Designing a minibinder against an Acinetobacter carboxylesterase

A surface that mixes β-strands with aromatic-rich helices poses two chemical problems. Backbone groups need hydrogen-bond partners once water is displaced, and nonpolar side chains need neighbors of complementary shape. Such a surface was the site here, on pimeloyl-ACP methyl ester carboxylesterase from Acinetobacter. All structures and outcomes below were computed predictions, not laboratory measurements.

The target sequence, possibly one domain of the enzyme: MPFYRMPDGEQLFVREYGQGQPVLVLSGLGMLSWQWKAFLYPHQKNFRFIIPEWRGFGASSRCKIPPDRDAISSHWLDIQSVIQQLN

The starting 94-residue minibinder: MKKFLIDSKDEKNKSSLEKALEEAAKEEKPKKIRYYLVIDYVVKGGEKGGVVRLILYEKKKDRIRIYAFHFDDGDFELQQKAIDYIFKVIKKEN

This is the structural model for those sequences.
């Protein structure tokens, strides 16, 4: 399913589409616009795009940011966890 | 490789997001992720709009290669062309 468990027990939505070599797509603080998704779409036959939606944004809107962590530290821990869980 | 080819050794062009990604990748042996595409928005001090940075980060063997492009905000045609170029090049290499 598209939800990944983070180290603090919260669930993060990770959008995936396409097939082939995996590409982890990272944007600042969840600002991946529909235009960037559209730019990637023609390449989905050769690449599998993996796009975490950051805590508090979009389908991860219910994923809480711990109050004692800055946004950058939270994102990198989440990225590590996503990478470890990929097939 | 026409407009903005950045040498992987150019540390001055790394954002905090790129640096943190590199540190995270070093702590664990890379599993199956070879390609990272970073899309970063940089607000130019005091001005409306900004610059969009598009960075393909490729982990290969013992080193990291970086392809980086900079665009004015809203230059969608050039942004699409850069994406197409990046993935065309990567497709040929694999």
């Amino acid at each position: 399913m598209p939800f990944y468990r983070m180290p603090d027990g919260e669930q993060l939505f990770v959008r995936e589409y396409g097939q082939g070599q995996p590409v982890l797509v990272l944007s600042g603080l969840g600002m991946l616009s529909w235009q960037w998704k559209a730019f990637l779409y023609p390449h989905q036959k050769n690449f599998r795009f993996i796009i975490p939606e950051w805590r508090g944004f979009g389908a991860s809107s219910r994923c809480k940011i711990p109050p004692d962590r800055d946004a950058i530290s939270s994102h990198w821990l989440d990225i590590q966890s996503v990478i470890q869980q990929l097939n | 490789m026409k407009k903005f080819l950045i040498d992987s050794k150019d540390e001055k062009n790394k954002s905090s997001l790129e640096k943190a990604l590199e540190e995270a990748a070093k702590e664990e042996k890379p599993k199956k992720i070879r390609y990272y595409l970073v899309i970063d928005y940089v607000v130019k001090g005091g001005e409306k709009g900004g610059v969009v940075r598009l960075i393909l980060y490729e982990k290969k063997k013992d080193r990291i290669r970086i392809y980086a492009f900079h665009f004015d905000d809203g230059d969608f045609e050039l942004q699409q062309k850069a994406i197409d170029y990046i993935f065309k090049v990567i497709k040929k290499e694999n």

Each trial mutated the best design so far, the incumbent, which changed only when a variant surpassed it. Mutations always refer to the binder, and target residues are labelled as such.

Trial 1 combined L21D, I33V and L37V. L21, in the first helix, touched target W76, and loop residue I33 touched target P22 and L86. L37, in the first strand, lay against target V25 and made backbone hydrogen bonds to target L24 and L26. In simulations, the variant was predicted to bind far less favorably than the incumbent. No reliable pose emerged. A charge beside tryptophan and two shortened nonpolar side chains were all plausible causes.

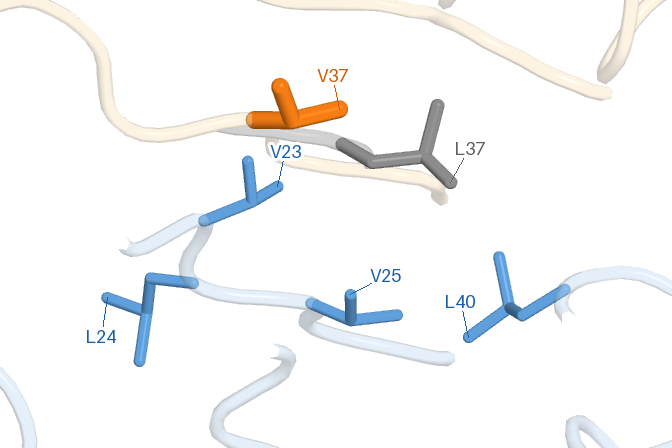
L37V beside target V23, L24, V25 and L40, with the old side chain gray, the new one orange and target residues blue. Dashes in these pictures mark polar contacts in a single prediction; the discussion ignores those that don't recur across predictions.

Trial 2 made L17V in the first helix, where leucine grazed target S27 and G28. The mutation was expected to leave affinity essentially intact. Valine just reached target L26, suggesting that one marginal contact had replaced another.

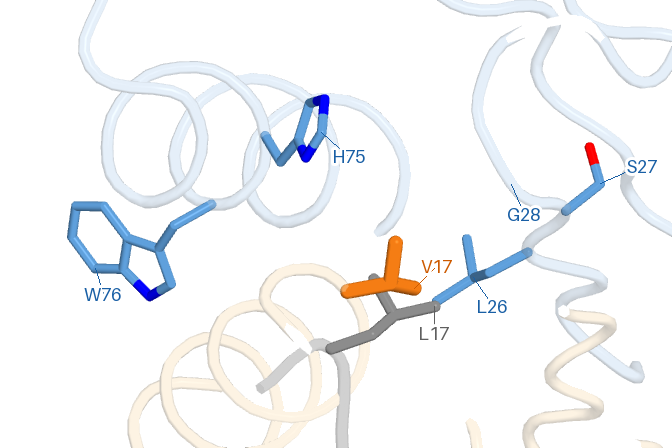
L17V with target L26, S27, G28, H75 and W76.

Trial 3 combined L21I, D84T and F87V. L21 touched target W76. In the second helix, D84 hydrogen-bonded to target H43, and F87 nestled among target V23, L40, H43, F47 and F49. The variant was predicted to be a weaker binder than the incumbent. I21 met target L26, T84 had no lasting partner, and V87 kept only target H43 and F47. Losses along the second helix probably contributed.

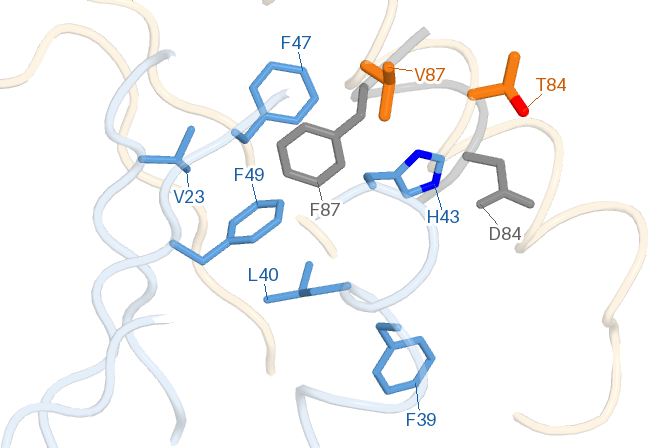
F87V and D84T with target V23, L40, H43, F47 and F49.

Trial 4 made L17M, Y35R and D84S. L17 skimmed target S27 and G28, and D84 bonded to target H43. Strand residue Y35 rested on target Q21 and V23 while pairing with the backbone of target L24. Modelled binding was much less favorable, and the binder could not be placed with confidence. Losing the ring or the carboxylate might have mattered, but their effects were inseparable.

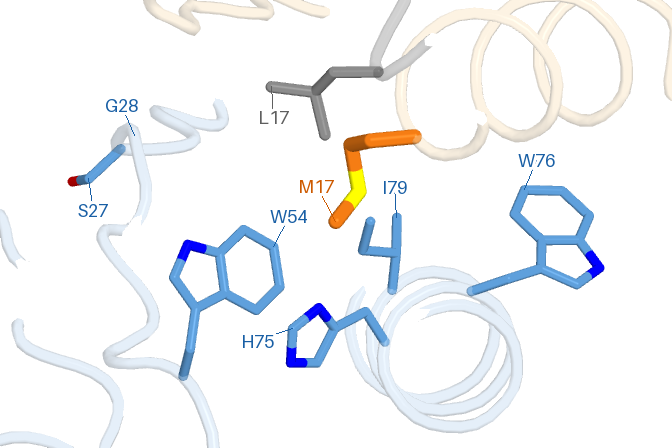
L17M with target S27, G28, W54 and W76.

Trial 5 tested A24I in the first helix, where alanine touched target W76. The mutation was expected to raise affinity, and the variant became the incumbent. Isoleucine kept that contact and also reached target I79 and Q80, while binder Y41 gained a hydrogen bond to target W36. The larger side chain probably filled space against the target helix that a methyl group had left empty.

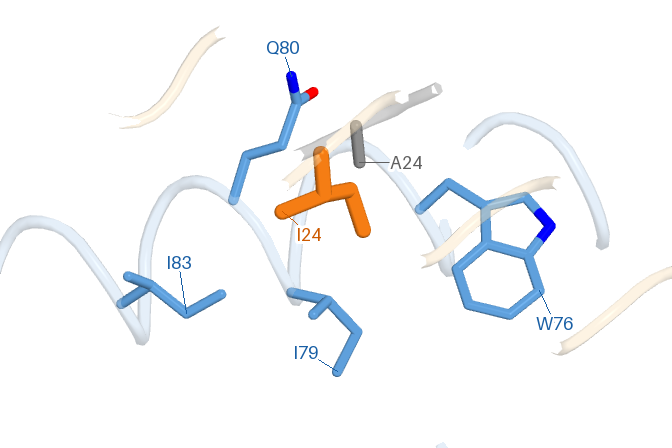
A24I with target W76, I79, Q80 and I83.

Trial 6 made F87V alone, replacing the ring that sat among target V23, L40, H43, F47 and F49. The variant was predicted to be a far weaker binder. Valine touched H43 and F47 but lost the rest. This hydrophobic pocket apparently needed a side chain large enough to reach across it.

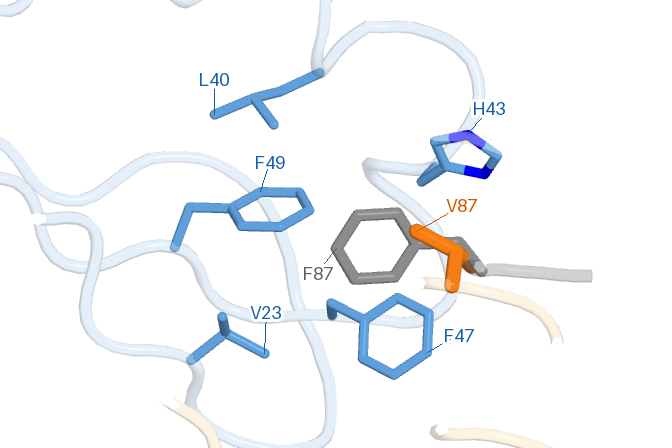
F87V with target V23, L40, H43, F47 and F49.

Trial 7 made E28A in the loop after the first helix, where glutamate leaned on target I83. In the modelled complex, the variant was predicted to bind about as favorably as the incumbent. Alanine had no persistent contact, so the glutamate's packing seemed dispensable.

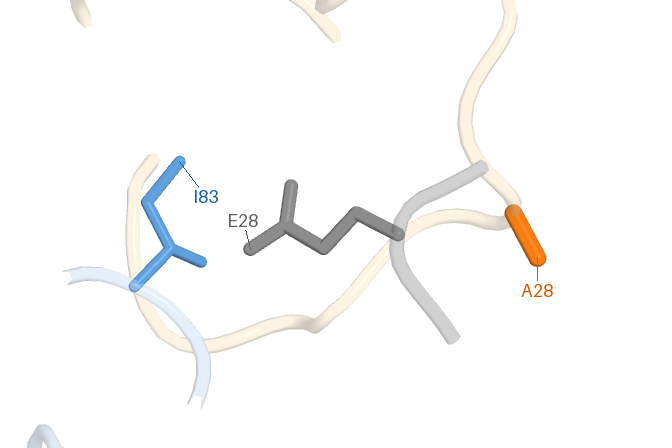
E28A near target I83.

Trial 8 combined L21I, E27K and F76Y. L21 now touched target L26, loop residue E27 hydrogen-bonded to target Q80, and second-helix F76 lay on target Q35 and F39. The set was expected to lower affinity. I21 kept its partner, K27 merely brushed target Q80, and Y76 retained only target F39. The lost hydrogen bond was one possible cause.

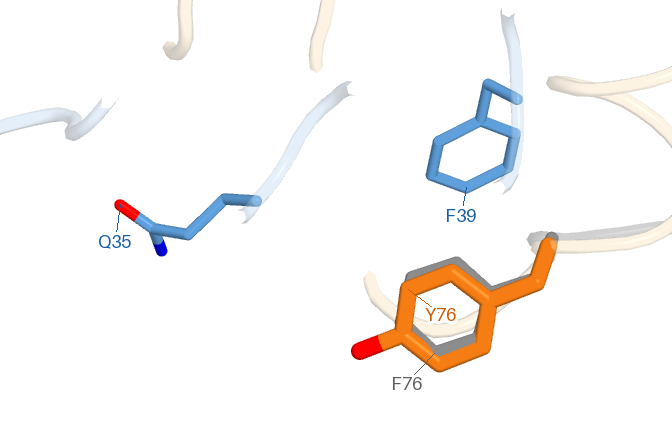
F76Y with target Q35 and F39.

Trial 9 tested I39F in the first strand. Isoleucine touched target L32 and W36, and its backbone bonded to target L26 and G28. The variant was modelled as a weaker binder. Phenylalanine preserved the backbone bonds and touched target M31 and W36, but binder Y41 lost its hold on target L29 and W36. The bulky ring may have disturbed its neighbor's fit.

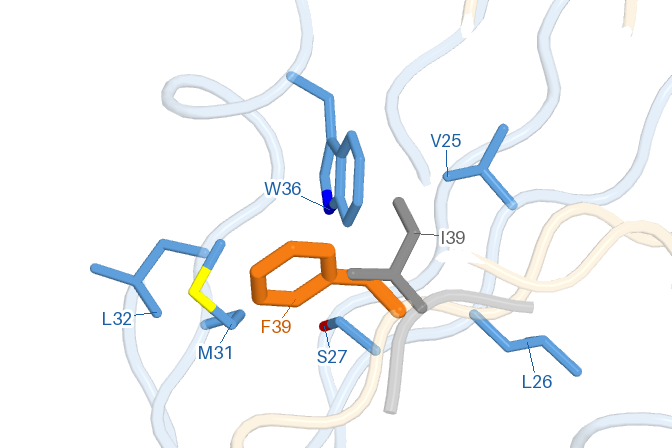
I39F with target L26, M31, L32 and W36.

Trial 10 made E28R, replacing the glutamate beside target I83. The variant was predicted to bind less favorably than the incumbent. Arginine found no stable partner, and binder E27 lost its hydrogen bond to target Q80. Since alanine had been tolerated, the added bulk or positive charge was a likelier cause than the missing glutamate.

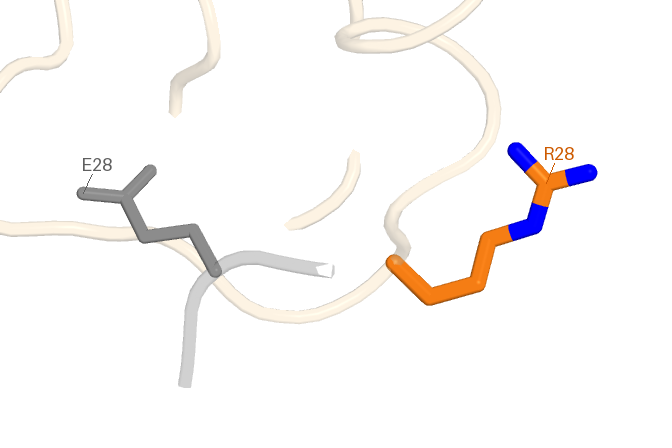
E28R, with the old binder laid onto the new pose and no target residue close enough to draw.

Trial 11 combined D7P, L17S and Q79I. D7, in the N-terminal loop, had no regular partner, L17 now touched target W76, and second-helix Q79 lay on target W36 and F39. Together the mutations were expected to raise affinity, and all three entered the incumbent. P7 grazed target M31, S17 met target L26, and binder I79 touched target F39. Binder K19 gained target I72, while E23 and E27 settled against target W76. A better-seated first helix, a stiffer loop or a more nonpolar neighbor for F39 could each have helped.

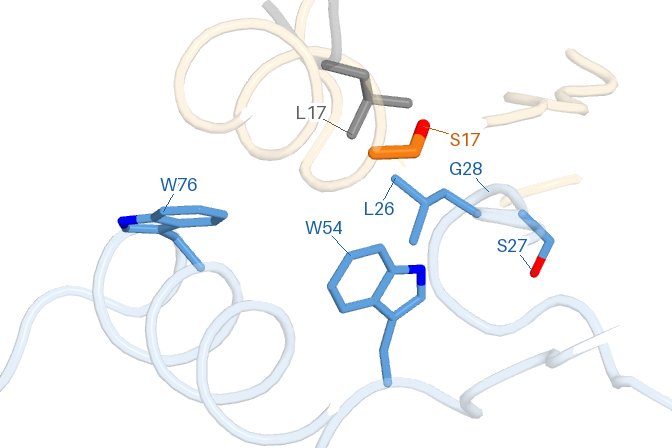
L17S with target L26, S27, G28, W54 and W76.

Trial 12 made K9L, Y36T and F76E. Loop residue K9 touched target F57 and bonded through its backbone to target L29. Strand residue Y36 touched target L24, and F76 touched target F39. The variant was predicted to be little different from the incumbent in binding. L9 lost its contacts, T36 touched target L24 and L26, and E76 stayed on target F39. Either these positions were permissive or gains offset losses.

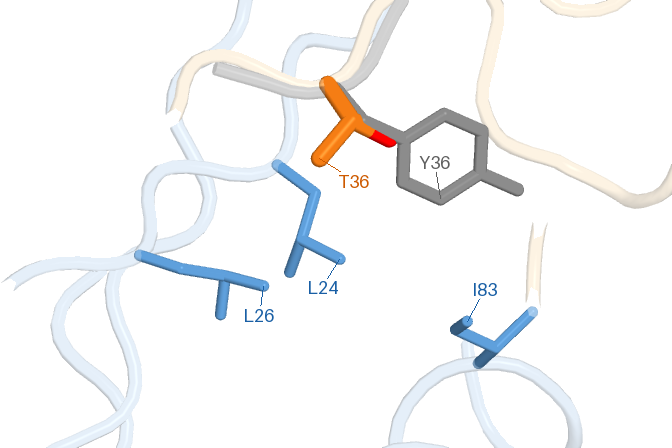
Y36T with target L24, L26 and I83.

Trial 13 combined K3I, S17F and K19I. K3, near the N-terminus, rested on target A38 and F39, S17 on target L26, and K19 on target I72. In simulations, the variant was predicted to bind less favorably. Neither isoleucine held a contact, while F17 reached target S27, G28 and W54. The long lysine chains may have supplied packing that shorter, branched ones could not, although the new ring could also have contributed.

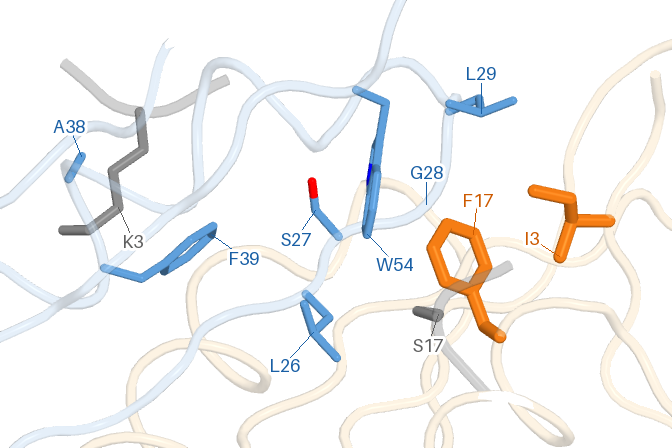
S17F and K3I with target L26, S27, G28, A38, F39 and W54.

Trial 14 tried E28A on the new incumbent, in which the glutamate had no consistent target contact. Affinity was expected to stay about the same. Alanine likewise had no partner, as suited a position at the edge of the interface.

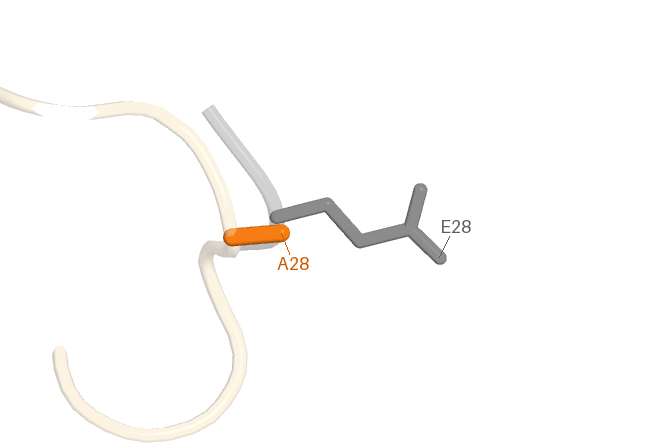
E28A, with no target residue close enough to draw.

Trial 15 made I33Y, Y35K and I79L. I33 touched target P22 and L86, Y35 lay on target Q21 and V23 and paired with target L24, and binder I79 touched target F39. The variant was predicted to be a much weaker binder. Y33 kept its partners and L79 added target W36, but K35 retained only target Q21 and lost the backbone bond. Frayed strand pairing was a plausible cause, though position 35 was never changed alone.

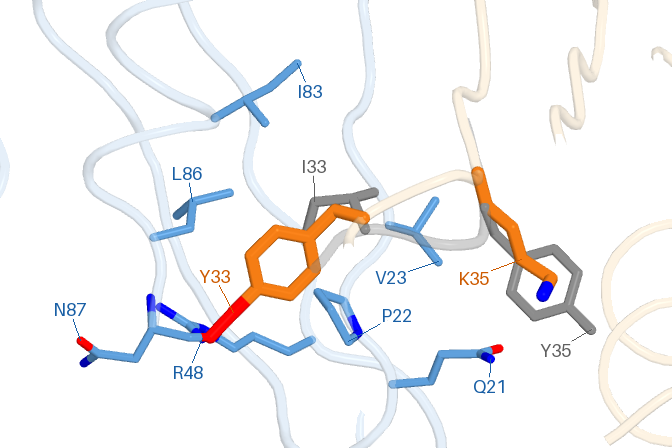
I33Y and Y35K with target Q21, P22, V23 and L86.

Trial 16 combined I6W, K9A and I79A. The backbone of loop residue I6 bonded to target Q35, K9 engaged target L29 and F57, and binder I79 touched target F39. Computed binding was less favorable than the incumbent's. W6 and A9 had no lasting contacts, whereas A79 touched target W36 and F39. A loosened N-terminal loop may have contributed, although losing K9's contacts had been tolerated in trial 12.

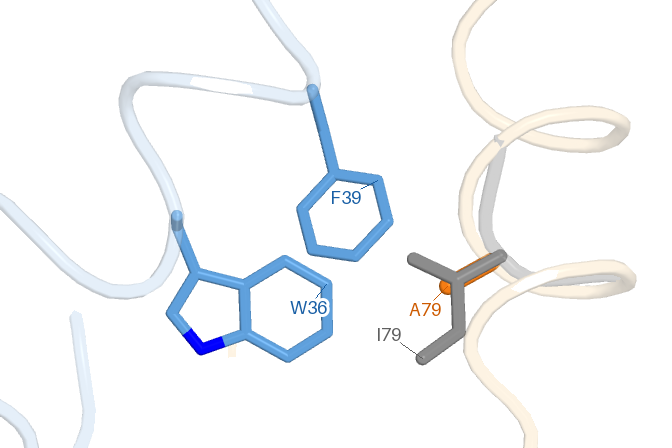
I79A with target W36 and F39.

Trial 17 tested A20P within the first helix, where alanine lightly touched target L26, W54, W76 and I79. The mutation was expected to lower affinity sharply. The pose shifted, proline only brushed target W76, and binder S17, K19 and E23 lost their partners. Proline lacks the amide hydrogen needed for helical hydrogen bonding, so it probably distorted the helix.

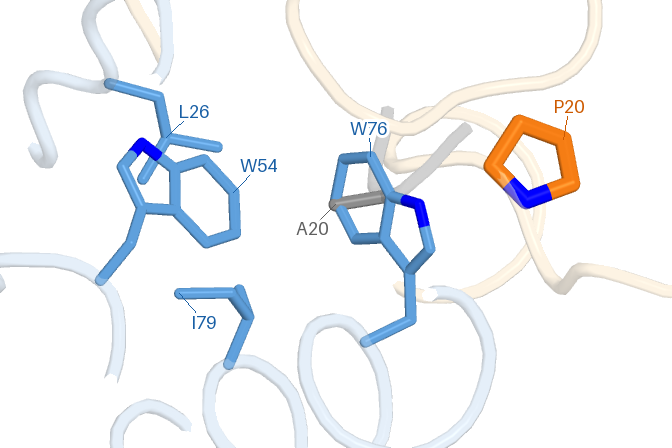
A20P with target L26, W54, W76 and I79.

Trial 18 made L37N, at the strand residue whose backbone paired with target L24 and L26. The variant was predicted to be a far weaker binder, with no dependable pose. Asparagine could in principle make the same backbone bonds, but it is polar and less suited to strands, and it may have destabilized the pairing.

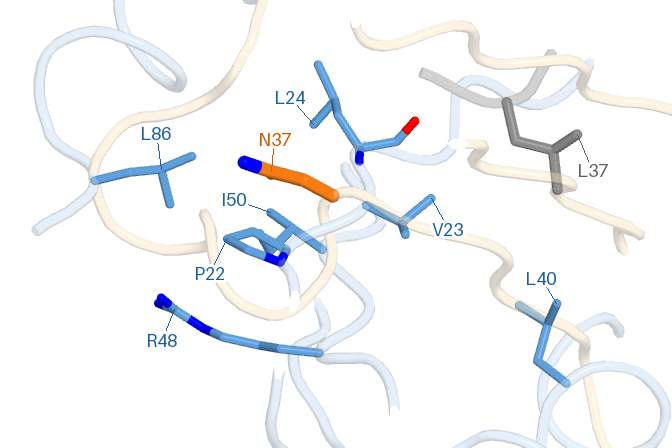
L37N laid onto the earlier design's pose, with target P22, V23, L24 and L40.

Trial 19 made D40S in the first strand, where aspartate grazed target G28 and M31. In the modelled complex, the variant was predicted to bind less favorably. Serine made no steady contact, and binder K19 lost target I72. These small changes did not clearly explain the result.

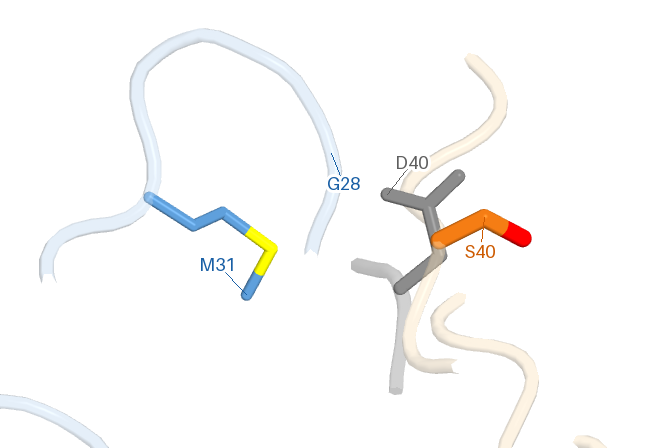
D40S with target G28 and M31.

The best design overall came from trial 11 and carried D7P, L17S, A24I and Q79I. It was predicted to bind better than the start, with a confidently modelled interface.

Its sequence: MKKFLIPSKDEKNKSSSEKALEEIAKEEKPKKIRYYLVIDYVVKGGEKGGVVRLILYEKKKDRIRIYAFHFDDGDFELIQKAIDYIFKVIKKEN

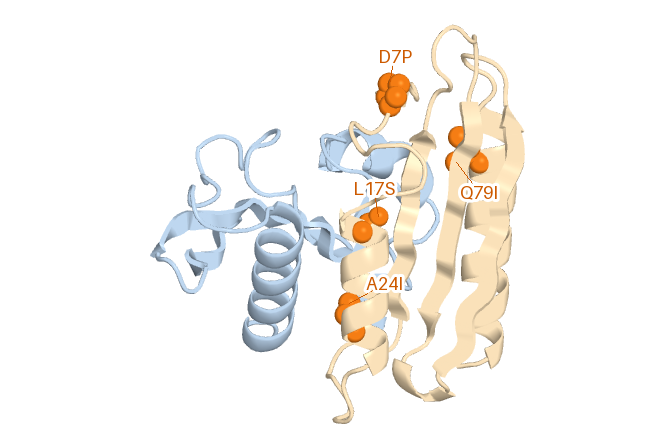
The final complex, with the target pale blue, the binder pale orange and side chains that differ from the start as orange spheres.

The predictions favored a binder strand paired with target L24, L26 and G28 through Y35, L37 and I39. Leucine at 37 and isoleucine at 39 fared better than asparagine and phenylalanine, respectively. Tyrosine at 35 looked worth keeping, though that evidence came from combined mutations. The predictions also favored a large aromatic at 87 for the pocket of target V23, L40, H43, F47 and F49, and isoleucine over alanine at 24, against target W76.

Less certainly, they supported D84 as a hydrogen-bond partner for target H43, and the combination of P7, S17 and I79 in the binder. Position 28 accepted alanine, and 9, 36 and 76 tolerated a joint change. The models argued against proline at 20, arginine at 28, serine at 40 and shrinking the side chain at 87.